The target is coenzyme PQQ synthesis protein D (PqqD) from Alphaproteobacteria.

Target sequence: MTENPGKPIYVRANVQGSMLGDEIVFFDERAGKYFATGSVGADIWNLLVDPMDIDGICAALMEAYEVDHETCYGQVIHFLKKMEEANLIVLRSTV

Starting binder sequence: QSEEYRVRKRLRRLKLEFRSGSPEEREEILKEAAELIRYLRRQGPPAGFGELQIFEMDEEEEEQ

Co-folded model of the target and the binder:
Amino acid sequence: MTENPGKPIYVRANVQGSMLGDEIVFFDERAGKYFATGSVGADIWNLLVDPMDIDGICAALMEAYEVDHETCYGQVIHFLKKMEEANLIVLRSTV
Amino acid sequence: QSEEYRVRKRLRRLKLEFRSGSPEEREEILKEAAELIRYLRRQGPPAGFGELQIFEMDEEEEEQ
């Protein structure tokens, strides 16, 4: 019995980050790498203090920024793919 | 003797200190690293909504 064709839920990985103004810096001690992102990326990271799907992320960003849905969705999904590739977030299936 | 060279050298040293640091020392290291990376980012492209990006700082450049 199959239920819930769900959207992916984005979840922070266990990575240390530090805010500096409207920017954020991460350190991945396994790879020995720093990662940094500017204000919009930091806003996305702050939203992910709670797990969230793409629709939730975009809705919050469109309240804060003058951007249309198509641009928001495209930019955010691309950014989240880069975050996942850097092991800063993980995806969960909904139940 | 550029400021950029000194900043990158300091970031390299902070990576080493992080491995052996206490939780409190690691938090302080991240705060300092954030300031140094912000300094370096002033020389890179701005991160706006139209170019939402993440920068990777795993390479260090040395001046001759």

Every structure here, and every verdict on whether binding rises, falls or holds, comes from computation rather than measurement.

A quick check on valine in place of the binder's Ile54: predicted gain, loss or wash?

Result: A large predicted gain, and valine enters the parent sequence. In the binder's strand, isoleucine lies against the target's Phe35, Phe79 and Lys82, whereas valine meets Lys33 and Phe35. A backbone hydrogen bond to the target's Thr37 also passes from binder Gln53 to Glu51. The strand appears to slide by two residues, so the benefit may come from a better alignment along the target.

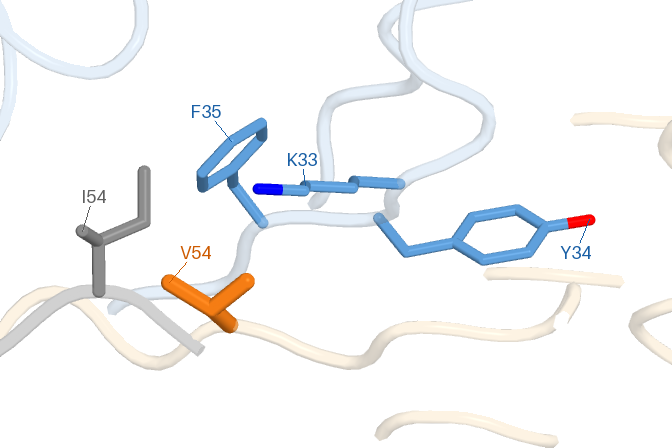
Valine in place of Ile54 near the target's Lys33, Tyr34 and Phe35, with the old binder laid onto the new pose, the old side chain gray, the new one orange and target residues blue. Here and below, any dashes link polar atoms that lie close in one sampled model; some don't hold up in repeat predictions, and the text doesn't count them.

Is leucine in place of the binder's Gly50 expected to enhance or reduce affinity?

Result: Expected to enhance it, and leucine is carried forward. Glycine, in the loop before the strand, only grazes the target. Leucine reaches Val40, Ile44, Gln75, Val76 and Phe79 on the target's helices, probably burying a largely hydrophobic pocket that glycine leaves open.

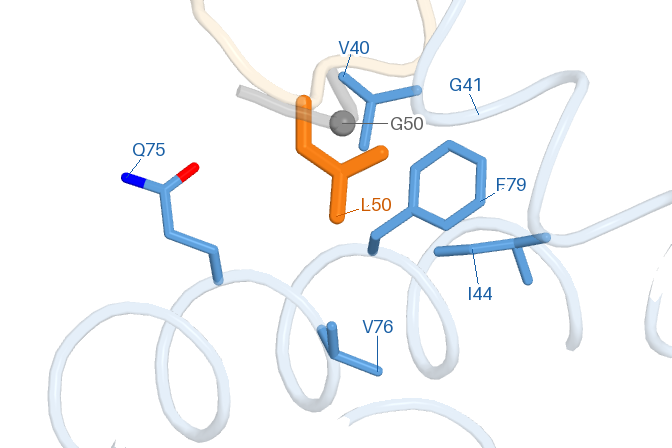
Leucine in place of Gly50, with the target's Val40, Ile44, Gln75, Val76 and Phe79.

Do leucine in place of the binder's Lys31 and tyrosine in place of Phe49 hurt predicted binding?

Result: Yes, and the parent sequence stands. Position 31, in the second helix, stays peripheral with either residue. In the loop, tyrosine keeps the target's Val40 and hydrogen-bonds to Gln75, but gives up phenylalanine's contact with Tyr65. That may be a poor trade, though the two changes cannot be separated.

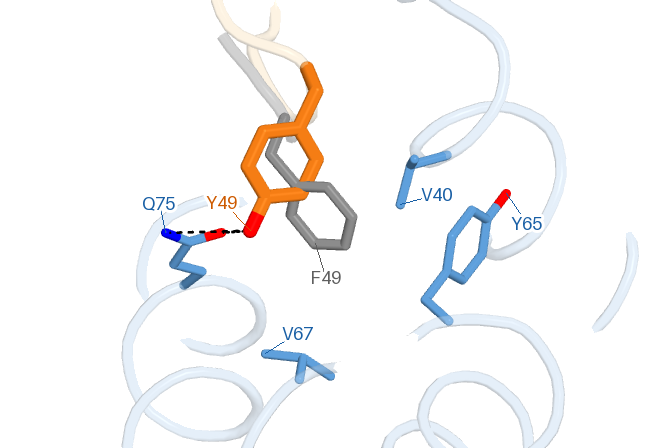
Tyrosine in place of Phe49, with the target's Val40, Tyr65, Val67 and Gln75.

How do arginine in place of the binder's Ala33 and glutamate in place of Leu50 change predicted affinity?

Result: They probably lower it sharply, and both are dropped. The modelled complex is too uncertain for new contacts to be read. Glutamate would bring charge into leucine's hydrophobic pocket, and arginine could crowd the spot where the small helical alanine meets the target's Tyr34. Either might be responsible.

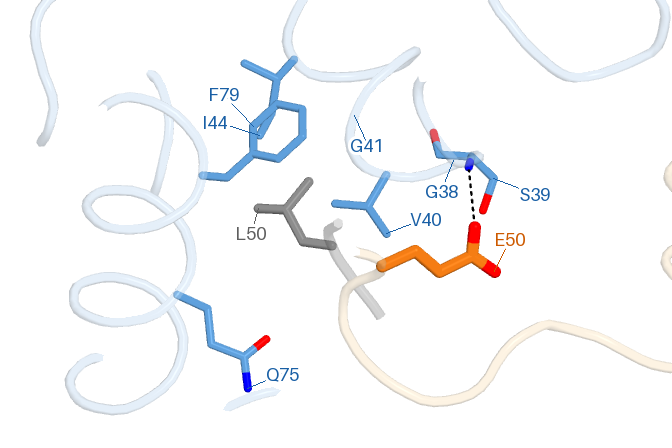
Glutamate in place of Leu50, with the target's Val40, Ile44, Gln75 and Phe79.

How does proline in place of the binder's Leu50 stack up against the parent sequence on predicted binding?

Result: Far behind it, so leucine stays. Proline touches the same target residues, so the contacts alone do not explain the loss. Its short ring may fill the pocket less deeply, or force an awkward backbone shape on the loop.

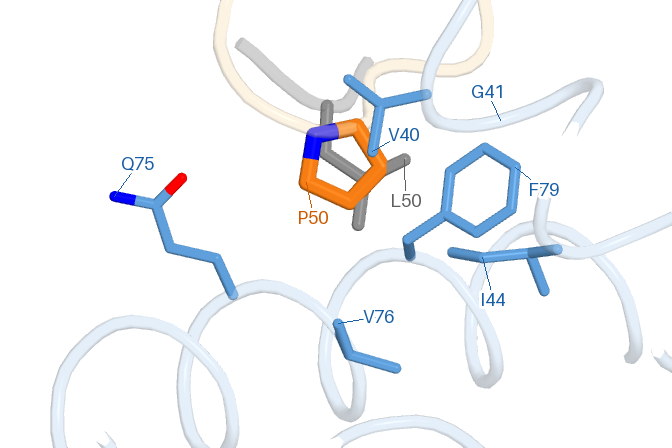
Proline in place of Leu50, with the target's Val40, Ile44, Gln75, Val76 and Phe79.

Glutamine in place of the binder's Lys15, with leucine in place of Arg38: predicted gain, loss or wash?

Result: A predicted loss, and neither is kept. In the first helix, glutamine preserves lysine's contacts with the target's Phe27, Gly32 and Tyr34, except for a backbone hydrogen bond to Tyr34. In the second, leucine adds the target's Glu23 and Val25 to arginine's Leu20. Removing positive charge near Glu23 could matter, but neither change is tested alone.

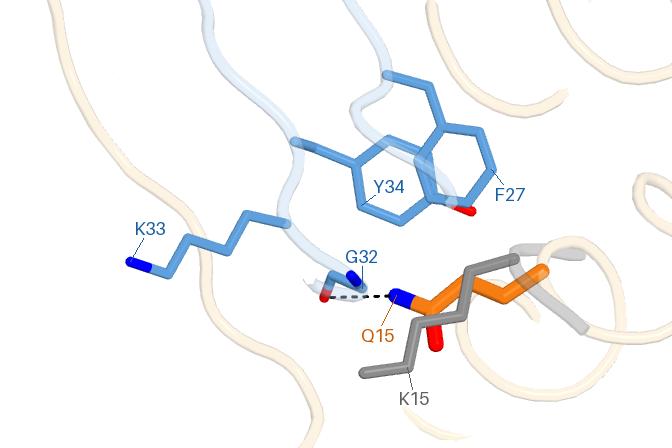
Glutamine in place of Lys15, with the target's Phe27, Gly32, Lys33 and Tyr34.

Is glutamate in place of the binder's Gln53 expected to enhance or reduce affinity?

Result: Expected to do neither, so glutamine remains. This strand residue pairs with the target's Ala36 backbone to backbone, which a side chain of similar shape can support whether charged or neutral.

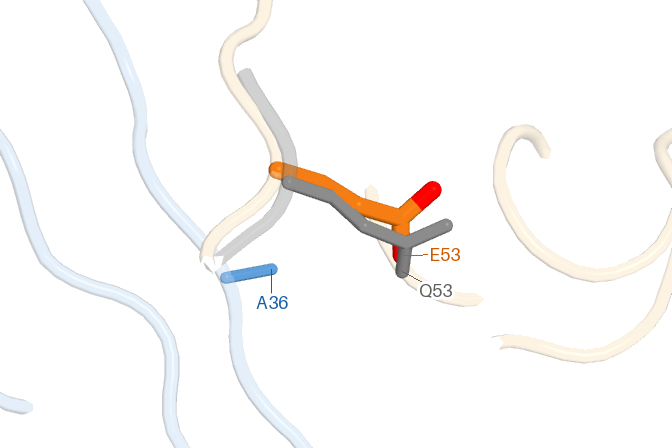
Glutamate in place of Gln53, beside the target's Ala36.

Do tyrosine in place of the binder's Phe18 and tryptophan in place of Phe49 hurt predicted binding?

Result: No, they help, and both join the parent sequence. Tyrosine, in the first helix, keeps the same target partners, Phe27 and Glu29. Tryptophan retains the target's Val40 and Tyr65 and extends to Val67, Cys72 and Gln75. The broader ring covering more surface is a plausible explanation, although the gain belongs to the pair.

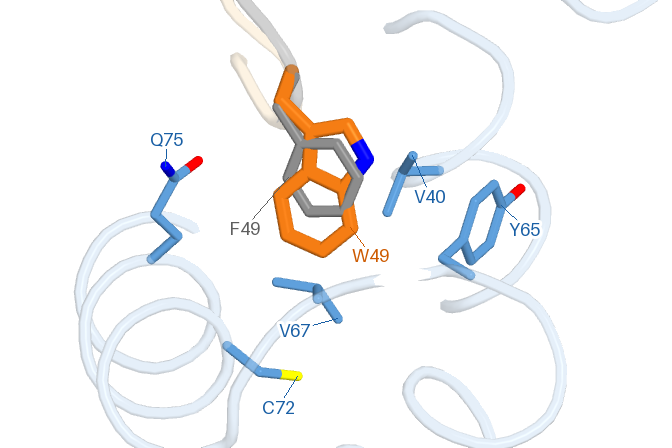
Tryptophan in place of Phe49, with the target's Val40, Tyr65, Val67, Cys72 and Gln75.

How does tyrosine in place of the binder's Phe55 change predicted affinity?

Result: It probably leaves it unchanged, and phenylalanine stays. Both residues hydrogen-bond to the target's Tyr34 through the strand backbone, and the added hydroxyl finds no target partner.

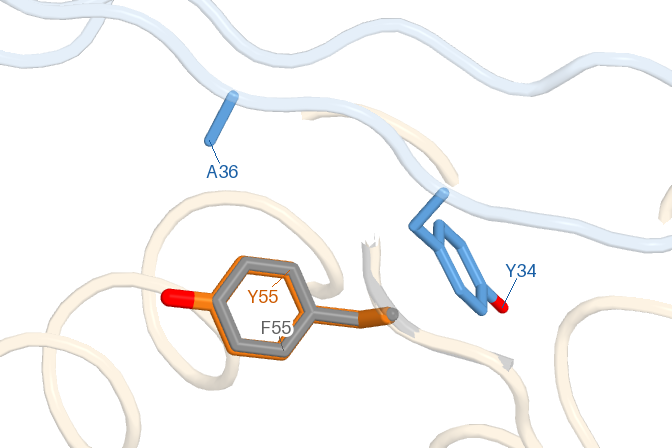
Tyrosine in place of Phe55, with the target's Tyr34 and Ala36.

Where does isoleucine in place of the binder's Glu56 stand against the parent sequence on predicted binding?

Result: Behind it, and the change is discarded. Just past the strand, glutamate forms a salt bridge with the target's Lys33. Isoleucine still touches that lysine but offers no opposite charge, which likely accounts for the drop.

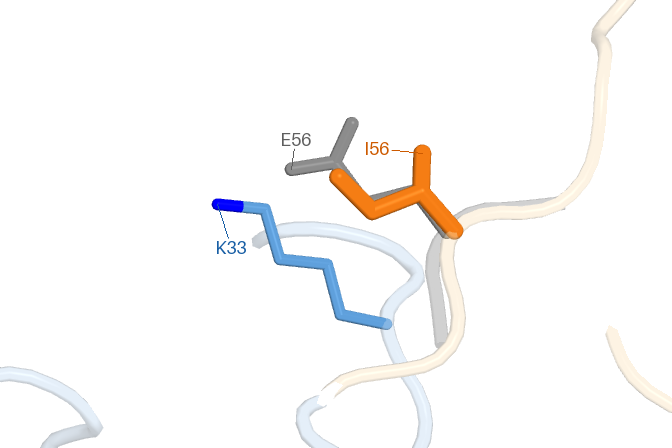
Isoleucine in place of Glu56, beside the target's Lys33.

Glutamate in place of the binder's Gln53, now on the updated parent sequence: predicted gain, loss or wash?

Result: A predicted wash, and it is not adopted. The backbone pairing with the target's Ala36 holds again. Binder Lys15 exchanges its backbone hydrogen bond to the target's Tyr34 for a simple contact, with no evident cost.

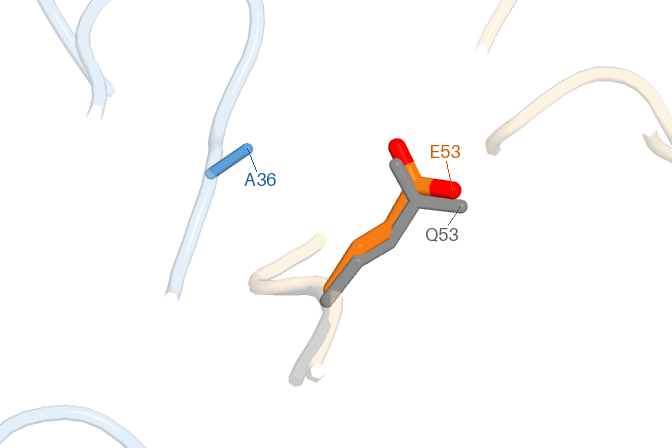
Glutamate in place of Gln53, next to the target's Ala36.

Is methionine in place of the binder's Arg41 expected to enhance or reduce affinity?

Result: Expected to reduce it greatly, so arginine stays. From the second helix, arginine touches the target's Ala36 and forms a salt bridge with Glu23. Methionine keeps only Ala36. Binder Arg38 takes over the pairing with Glu23 without rescuing the design, which suggests that the placement of the positive charge matters.

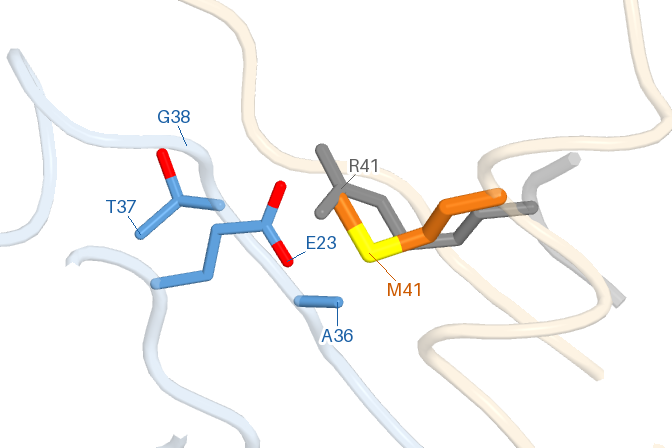
Methionine in place of Arg41, with the target's Glu23, Ala36, Thr37 and Gly38.

Does methionine in place of the binder's Leu11 hurt predicted binding?

Result: Yes, badly, and leucine is retained. Both residues, in the first helix, rest against the target's Tyr34 and hydrogen-bond to it through their backbone, so the contacts offer no explanation. Perhaps branched leucine fits the ring more snugly than flexible methionine.

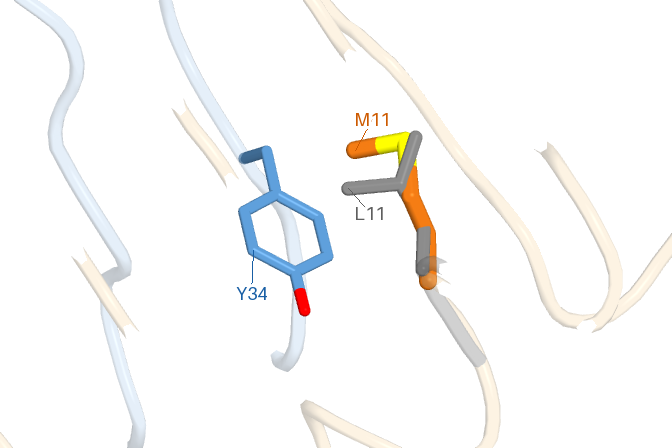
Methionine in place of Leu11, beside the target's Tyr34.

How do alanine in place of the binder's Lys31 and glutamate in place of Gln53 change predicted affinity?

Result: They probably leave it unchanged, and the parent sequence stands. Position 31 only skims the target's Ser18 either way, and position 53 keeps its backbone link to Ala36. Binder Arg38 gains a salt bridge with the target's Glu23, to no net benefit. Since glutamate alone is neutral, this lysine seems dispensable.

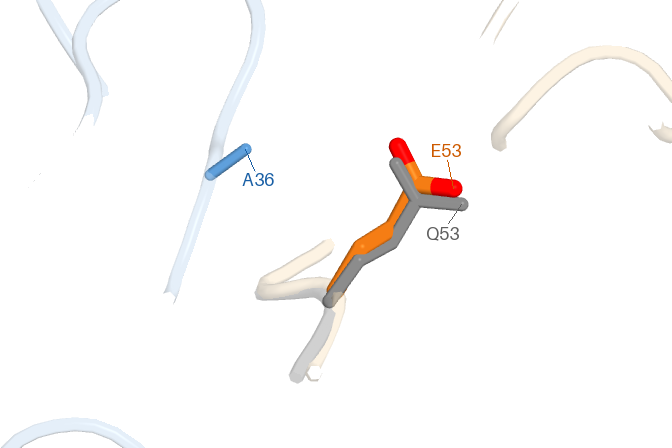
Glutamate in place of Gln53, shown with the target's Ala36.

How do tyrosines in place of the binder's Ile37 and Phe55 stack up against the parent sequence on predicted binding?

Result: Far behind it, and both are dropped. Isoleucine, in the second helix, nestles against the target's Val25 and Tyr34, while its replacement makes no lasting target contact. Binder Leu11 and Lys15 also lose their backbone hydrogen bonds to Tyr34. Tyrosine at 55 keeps its strand pairing and is neutral alone, which points to position 37, where the ring is probably too bulky.

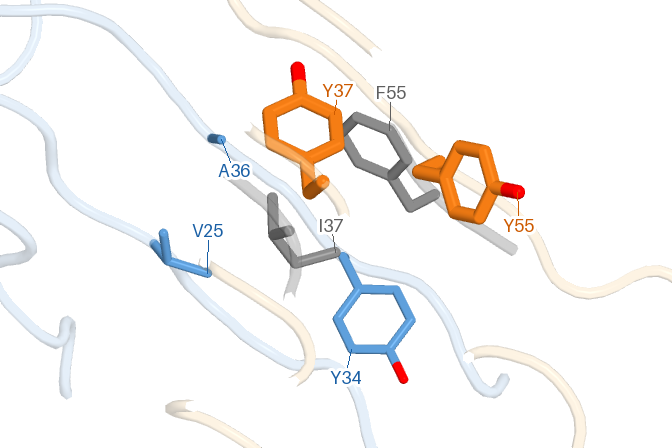
Tyrosines in place of Ile37 and Phe55, with the target's Val25, Tyr34 and Ala36.

Aspartate in place of the binder's Glu56: predicted gain, loss or wash?

Result: A predicted wash, so glutamate remains. The shorter acid still touches the target's Lys33 but loses the salt bridge. Given how isoleucine fares here, a nearby negative charge may matter more than the exact bridge.

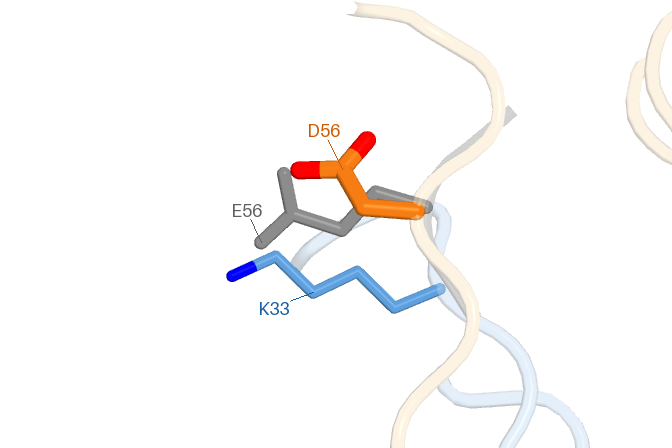
Aspartate in place of Glu56, beside the target's Lys33.

Are alanine in place of the binder's Arg38 and arginine in place of Glu56 expected to enhance or reduce affinity?

Result: Expected to reduce it, and neither is kept. Alanine gives up most of arginine's contact with the target's Leu20, while position 56 trades its salt bridge for a like charge beside the target's Lys33. Repulsion fits the earlier rounds at 56, though either change could contribute.

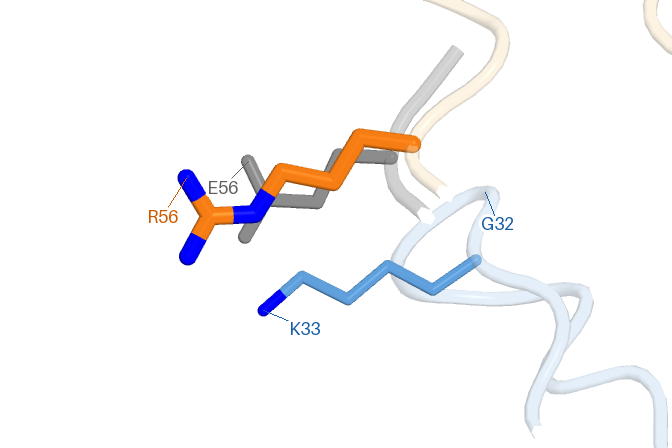
Arginine in place of Glu56, with the target's Gly32 and Lys33.

Do tryptophan in place of the binder's Lys15 and tyrosine in place of Glu35 hurt predicted binding?

Result: Yes, and the parent sequence stands. Tryptophan keeps the target's Phe27 and Gly32, but hydrogen-bonds to the Glu29 backbone and loses lysine's bonds to Gly32 and Tyr34. Tyrosine, in the second helix, touches the target's Leu20 just as glutamate does. The rearranged bonds may be the cost, but this round cannot isolate them.

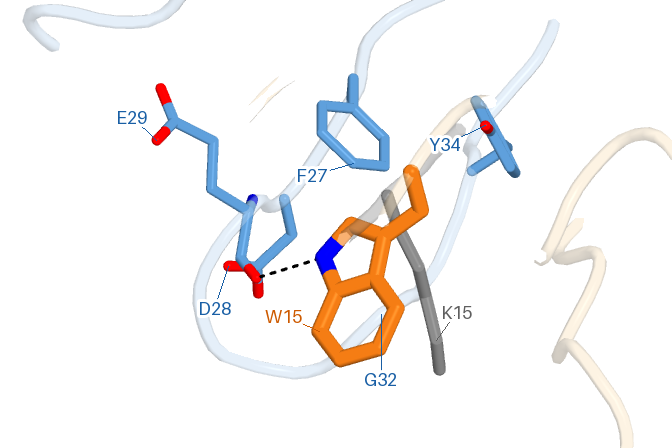
Tryptophan in place of Lys15, with the target's Phe27, Glu29, Gly32 and Tyr34.

How do leucine in place of the binder's Glu51 and aspartate in place of Gln53 change predicted affinity?

Result: They probably lower it steeply, and both are discarded. The backbone hydrogen bonds to the target's Thr37 and Ala36 survive, leaving the loss unexplained by these contacts. Glutamate is tolerated at 53, so charge alone is an unlikely cause there. Aspartate's poor strand propensity, or losing the loop's acid at 51, could be.

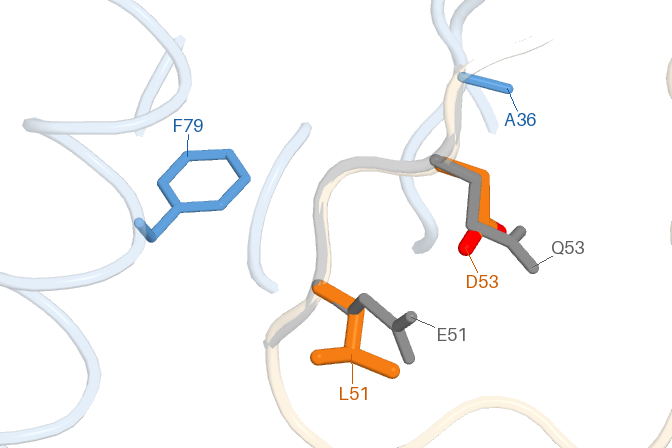
Leucine in place of Glu51 and aspartate in place of Gln53, with the target's Ala36 and Phe79.

The best design overall carries Tyr18, Trp49, Leu50 and Val54. It is predicted to bind far better than the starting binder, with a confidently modelled interface.

Final sequence: QSEEYRVRKRLRRLKLEYRSGSPEEREEILKEAAELIRYLRRQGPPAGWLELQVFEMDEEEEEQ

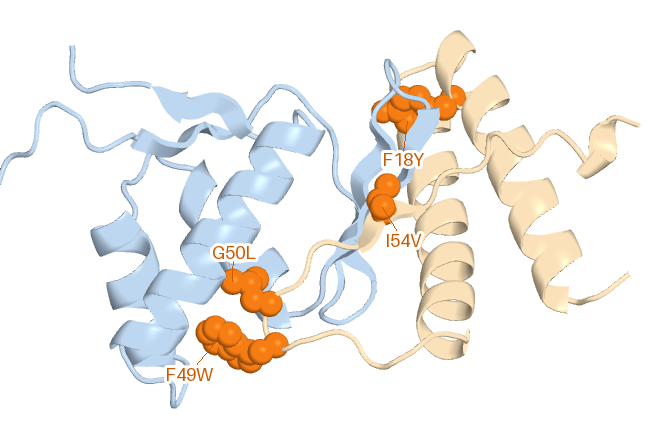
The final complex, with the target pale blue, the binder pale orange and side chains that differ from the start as orange spheres.

What, then, does PqqD want from a binder? The predictions favor a hydrophobic loop against the target's helices, with leucine at binder position 50, tryptophan at 49 (tested together with Tyr18) and Leu52 alongside. They favor a short strand with valine at 54, paired through positions 53 and 55 to the target's Ala36 and Tyr34. On the binder's helices, they favor Leu11 and Ile37 around the target's Tyr34, and probably Lys15 by Gly32. They also favor complementary charges: arginine at 41 for the target's Glu23, and an acid at 56 for its Lys33.

Binder positions 31, 53 and 55 tolerate some substitutions in the models. The predictions argue against proline at 50, methionine at 11 or 41, a bulky ring at 37 and losing the acid at 56. Less certainly, since they appear only in paired changes, charge at 50, a large residue at 33 and aspartate at 53 look best avoided.